Substitutions in a minibinder against a cyanobacterial acyl carrier protein

The target is acyl carrier protein from Cyanophyceae: MAKENIQVGANASDTESTSKTPTEVQQWLKNYVAELMEVAPETIDIGIPFDRYGLDSSAAIGLTGDLEDWLGIELDPTLLYDYPTIKALTQYLTTTVIAK

The starting binder is: SRRRRYRERIYRRLRRRGRRAYRRMRRHIRIVIKKLKDMLKEGGKSDEEREKLKDEIENLKEFLKEIKEDEKEAAKKGLLANNQ

Backbone model:
Amino acid sequence: MAKENIQVGANASDTESTSKTPTEVQQWLKNYVAELMEVAPETIDIGIPFDRYGLDSSAAIGLTGDLEDWLGIELDPTLLYDYPTIKALTQYLTTTVIAK
Amino acid sequence: SRRRRYRERIYRRLRRRGRRAYRRMRRHIRIVIKKLKDMLKEGGKSDEEREKLKDEIENLKEFLKEIKEDEKEAAKKGLLANNQ
Repeated sequence: MAKENIQVGANASDTESTSKTPTEVQQWLKNYVAELMEVAPETIDIGIPFDRYGLDSSAAIGLTGDLEDWLGIELDPTLLYDYPTIKALTQYLTTTVIAK
Repeated sequence: SRRRRYRERIYRRLRRRGRRAYRRMRRHIRIVIKKLKDMLKEGGKSDEEREKLKDEIENLKEFLKEIKEDEKEAAKKGLLANNQ
């Protein structure tokens, strides 16, 4: 069931094909972390650092890779060390990467 | 274990995407390992913070090995998508 819902994002070579809002990005991140933690998305606090949820570095790399696929753009795999909360990462993505 | 379940999901996604996805994942793991080593060199961290960084580096080295082995096994079983 769940493995059939892999998000095949837009082609990365066509940057105008998929535009995401701050709300969509934040919700995507909440859903992703909630799935990893096996909790409901509404329990996720966007201001708590990822490592406080017990997400290890391998999970962070996986998240960044899936985020690239969803957004259709390349991302630096070290992003979560610079933007360690859903709130900070959403703000960075939507103001710097997507909104250009 | 939660970590094992999470890594199984990653492996399934990589198998569906093929060898290029495995190469990109390995490249990203190596980039993050370098970042963590640089953070250790910067100084100004407690012993506990340093030990946590060292543990994360070892965890990623293990993950890199697991990714390589998963690709070999998946290729042998014919599970990889054919991506150039």

All structures and binding effects described here come from computational prediction, not laboratory tests.

Trial 1 changes Y to V at position 6 and R to L at position 7, in the binder's first helix: no predicted change in binding. Y6 rests against the target's L36 and A59, which the smaller valine only grazes, and position 7 makes little contact either way. The starting design remains the reference, the best design so far.

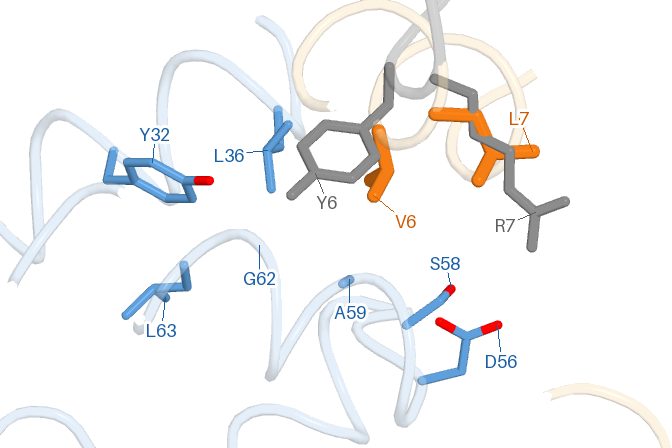
Y6V and R7L near target L36, D56, S58 and A59, with old side chains gray, new ones orange and target residues blue. Throughout, dashed lines are the polar contacts of just the one model drawn; the text counts only contacts that most of the models share.

Trial 2 changes R to L at position 24, in the second helix. The variant's affinity is estimated to be lower than the reference's. R24 forms salt bridges with the target's E68 and D69, whereas leucine just brushes E68. This acidic patch likely needs a positive partner.

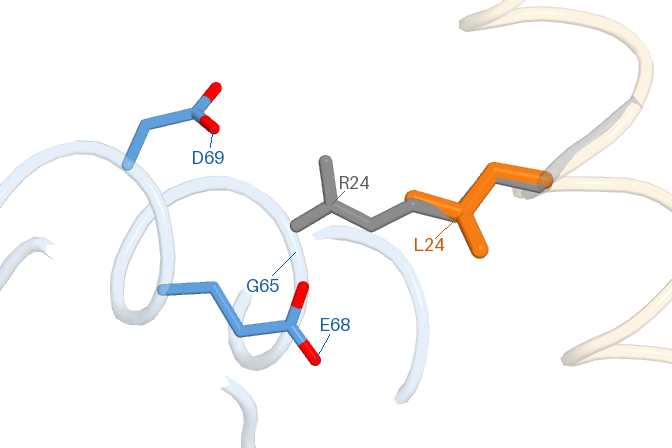
R24L near target G65, E68 and D69.

Trial 3 changes L to Y at position 36, in the second helix, and L to N at position 60, in the third. The computed effect is unfavorable. Tyrosine gives up the leucine's packing with target Y81, and binder V32 loses that ring too. Asparagine trades packing against target S57, S58 and I61 for a hydrogen bond to S57. Either substitution could be responsible.

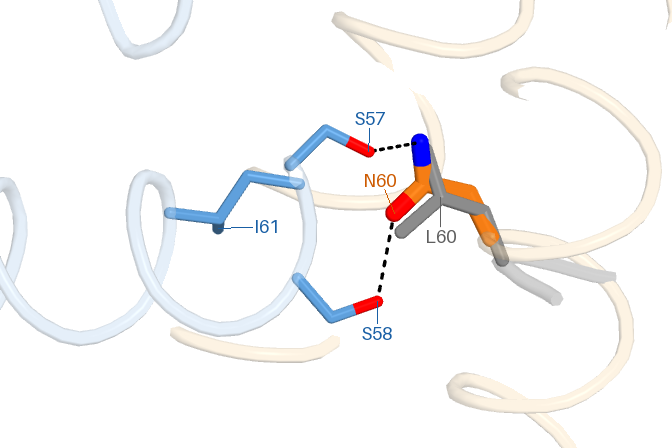
L60N near target S57, S58 and I61.

Trial 4 changes E to D at position 56, in the third helix, which is predicted to leave the binder on par with the reference. Glutamate skims the target's S57 and Y81, while aspartate settles against S57. The charge is conserved, and salt bridges shift elsewhere without evident benefit, so the reference stays.

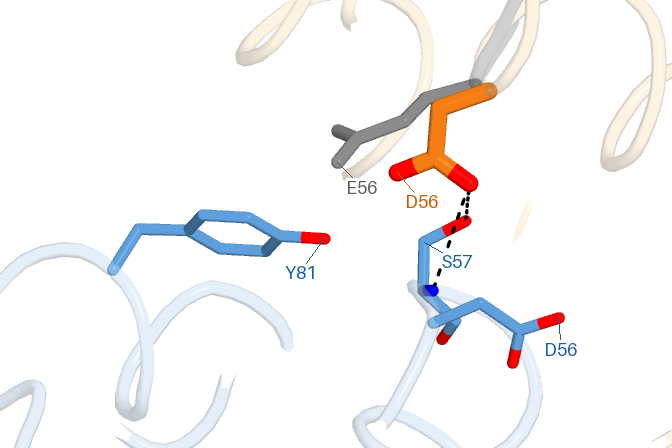
E56D near target D56, S57 and Y81.

Trial 5 changes L to Q at position 60, and the model suggests that the variant binds less strongly. Glutamine hydrogen-bonds to target S57 and S58 but lets go of I61, as does binder I29. The new polar contacts apparently do not repay the lost hydrophobic packing.

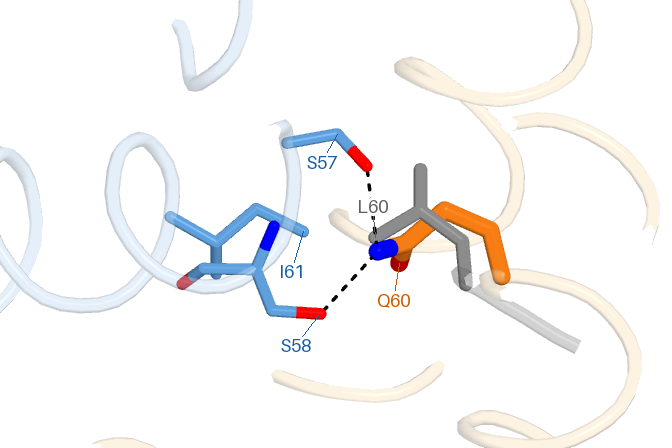
L60Q near target S57, S58 and I61.

Trial 6 changes L to F at position 60, with an unfavorable predicted effect. Phenylalanine touches the same target residues as leucine, S57, S58 and I61, and binder R2 loses target M37. The local contacts do not explain the result, though a rigid ring may fit less comfortably.

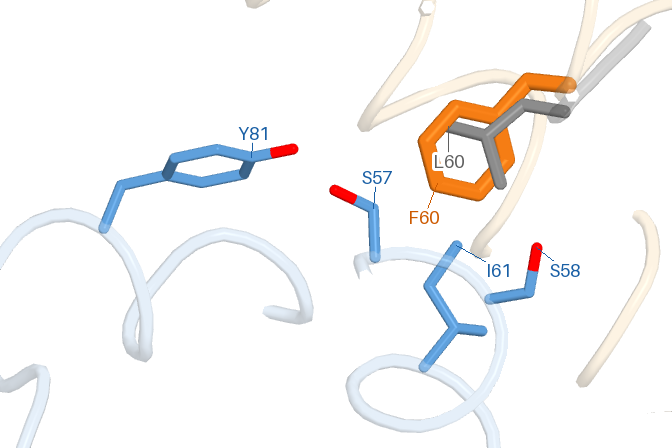
L60F near target S57, S58, I61 and Y81.

Trial 7 changes N to Q at position 59 and L to Y at position 60: a much worse binder, as modelled. Glutamine loses N59's hydrogen bond to target D56. Tyrosine keeps S57 and I61 and hydrogen-bonds to target Y81, but leaves S58. The lost bond and the bulky ring may both contribute.

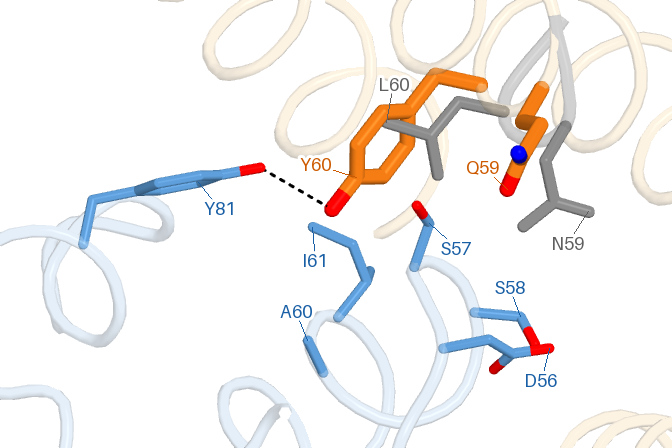
N59Q and L60Y near target D56, S57, S58, I61 and Y81.

Trial 8 changes R to L at position 2, in the first helix, and H to N at position 28, in the second. Affinity is estimated to be higher than the reference's. R2 lies against only M37 of the target, while leucine also reaches L36 and G54, plausibly suiting this nonpolar patch. Position 28 stays against target P77. Elsewhere, binder R9 gains target Y32 and D66, and R13 gains D69, although R17 loses D66 and I29 loses I61. Neither substitution can be credited alone, and both enter the new reference.

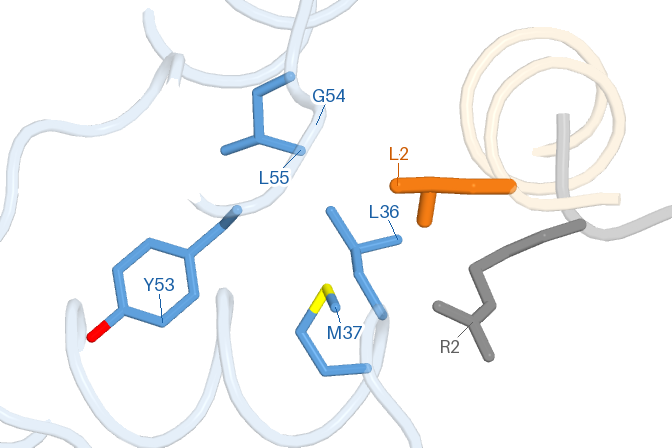
R2L near target L36, M37, G54 and L55.

Trial 9 changes A to L at position 75, in the third helix, and the prediction is neutral. Neither side chain makes lasting contact with the target, so the extra hydrophobic surface has no partner there. The reference is unchanged.

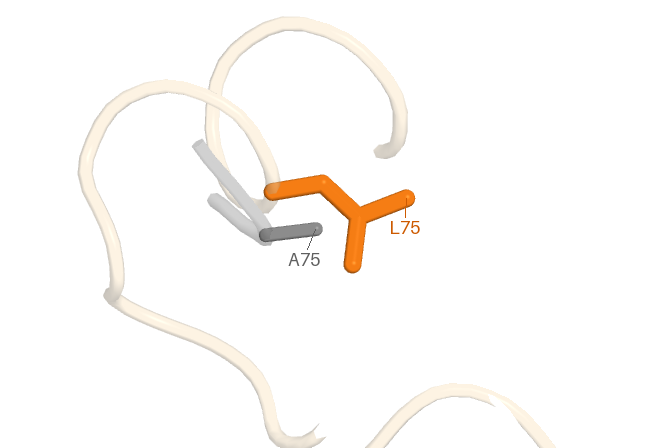
A75L, with no target residue close enough to be drawn.

Trial 10 changes L to F at position 60, now in the updated reference. This is predicted to make the binder far inferior. The ring adds target I61 to leucine's contacts with S57 and S58, but binder R9 loses target Y32 and D66, and R13 swaps D69 for Y32 and E35. Extra bulk here may shift how the first helix sits.

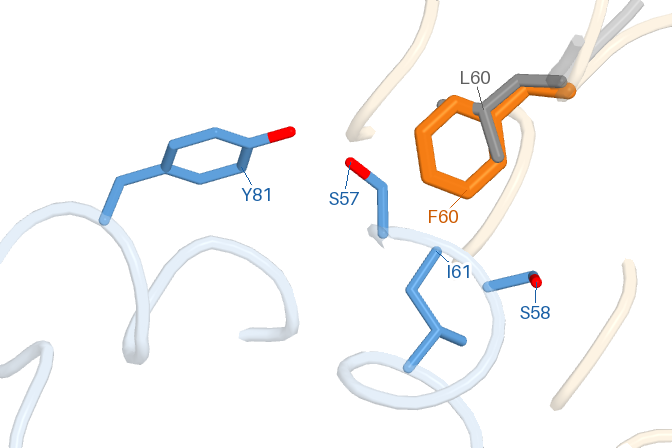
L60F near target S57, S58, I61 and Y81.

Trial 11 changes Y to R at position 6 and R to Y at position 13, both in the first helix. The variant is expected to bind less strongly. R6 keeps target A59, adds L55 and hydrogen-bonds to the G54 backbone, but gives up L36, D56 and S58. Y13 cannot replace arginine's salt bridges to target D66 and D69. That lost charge is a plausible cause, though the pair leaves it unproven.

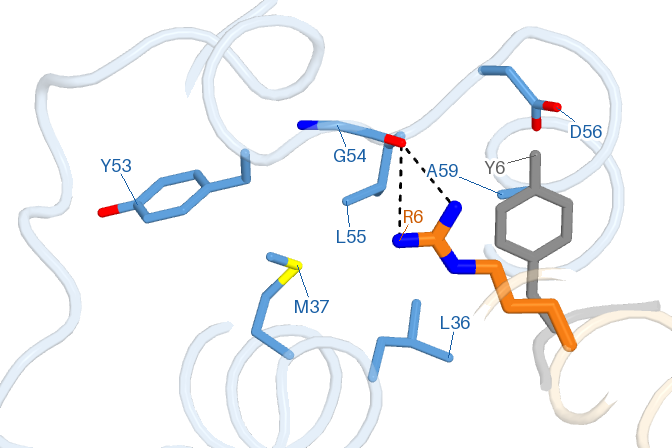
Y6R near target L36, G54, L55, D56 and A59.

Trial 12 changes I to T at position 31, in the second helix, and the computed effect is unfavorable. Both residues touch target P77, but the smaller, more polar threonine presumably covers the proline ring less well. Binder L2 also loses target M37.

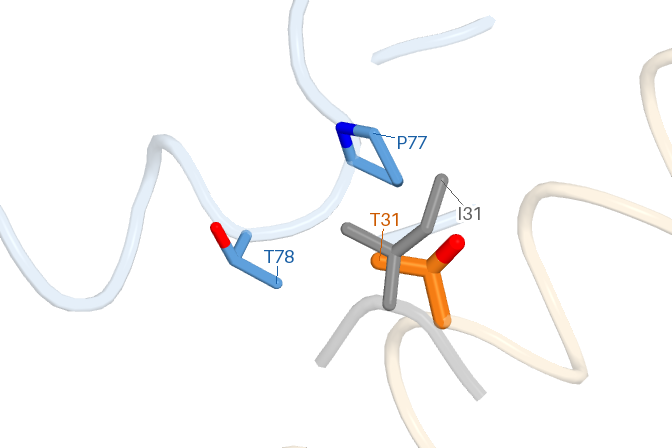
I31T near target P77 and T78.

Trial 13 changes N to Y at position 59: a worse binder, by prediction. The hydrogen bond to target D56 gives way to a hydrogen bond and packing with S58. Both replacements tried here lose D56, suggesting that asparagine's short amide is well placed for that carboxylate.

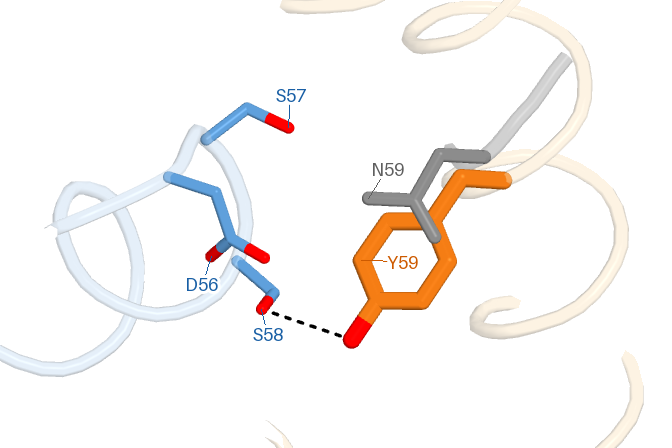
N59Y near target D56, S57 and S58.

Trial 14 changes R to Q at position 5, in the first helix, and N to D at position 28. Estimated affinity falls below the reference's. Glutamine loses the salt bridge to target E38 and finds no other partner. Aspartate still touches target P77, but brings negative charge toward an acidic protein. Either could hurt.

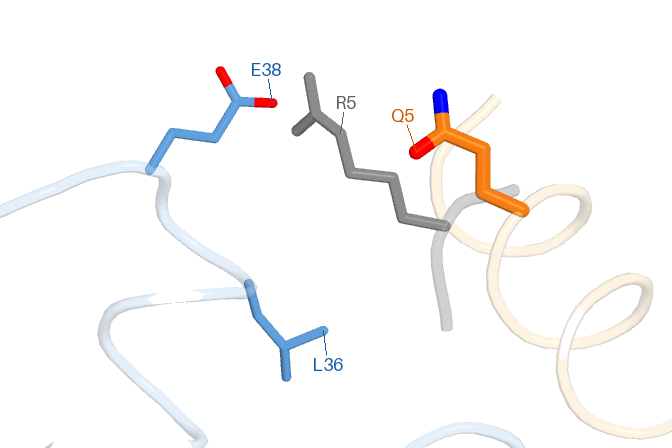
R5Q near target L36 and E38.

Trial 15 changes L to Y at position 36 and E to M at position 56, and the modelled effect is unfavorable. Tyrosine turns from target Y81 to hydrogen-bond with S57, while methionine loses the bond that E56 makes to that serine in the reference. As in trial 3, binder V32 also loses Y81, hinting that Y36 disturbs this packing, although it is never tested alone.

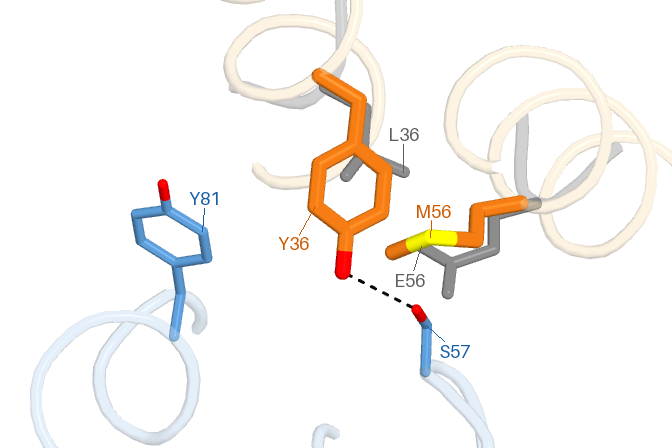
L36Y and E56M near target S57 and Y81.

Trial 16 changes R to E at position 13 and E to R at position 56, which is expected to make the binder inferior to the reference. E13 loses the salt bridges to target D66 and D69, which would repel it. R56 exchanges the hydrogen bond to target S57 for a salt bridge with D51. If that bridge helps, it appears insufficient.

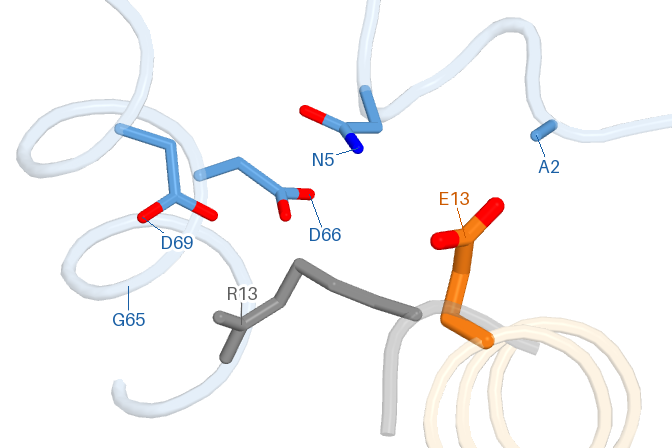
R13E near target G65, D66 and D69.

Trial 17 changes R to F at position 7, and the variant is predicted to bind more strongly. Arginine's hydrogen bond to target S58 gives way to a ring lying against that serine. Binder L2 gains target L55, R5 gains L36, and R13 bonds to the G65 backbone, while salt bridges from R3 to target D56 and from R13 to D66 disappear. Leucine hardly reaches S58 in trial 1, so the broader ring may seat this helix better. The variant becomes the reference.

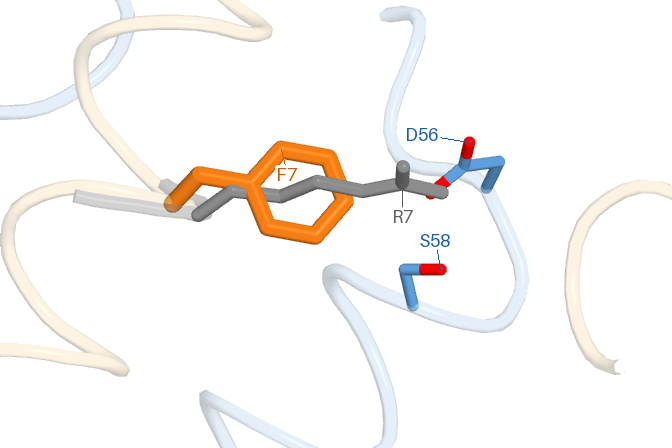
R7F near target D56 and S58.

The best design overall carries R to L at position 2, R to F at position 7 and H to N at position 28. It has a confidently modelled interface and is predicted to bind far better than the starting design.

Its sequence is: SLRRRYFERIYRRLRRRGRRAYRRMRRNIRIVIKKLKDMLKEGGKSDEEREKLKDEIENLKEFLKEIKEDEKEAAKKGLLANNQ

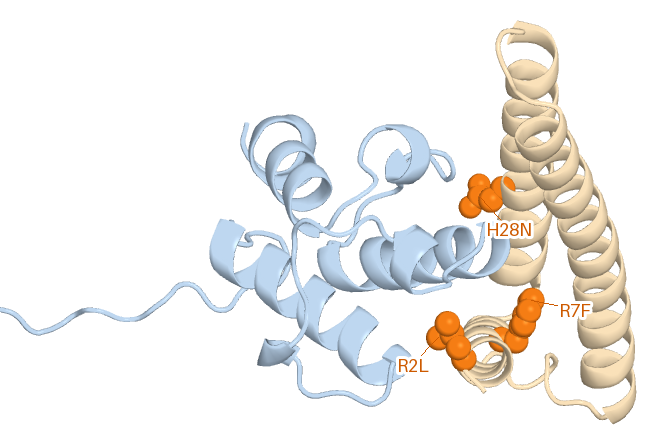
The whole final complex, with the target pale blue, the binder pale orange and side chains that differ from the start as orange spheres.

For this target, the predictions favor well-fitted hydrophobic side chains combined with arginines facing the acidic patches. On the binder's first helix, that means leucine at position 2 against target L36, M37, G54 and L55, and phenylalanine at 7 against S58. On the second, I31, V32 and L36 cover the target's P77, I61 and Y81. On the third, position 60 prefers leucine beside target S57 and S58 over every amide and aromatic tried.

Among the binder's polar residues, the predictions favor keeping R24 near target E68 and N59 near D56, although the N59 bond is not seen in the final model. Paired substitutions give weaker support to R5 facing target E38, R13 facing D69, and an acidic residue at 56 beside S57. They argue against removing these arginines, enlarging L60, making position 31 smaller and polar, or trading hydrophobic packing at position 60 for hydrogen bonds.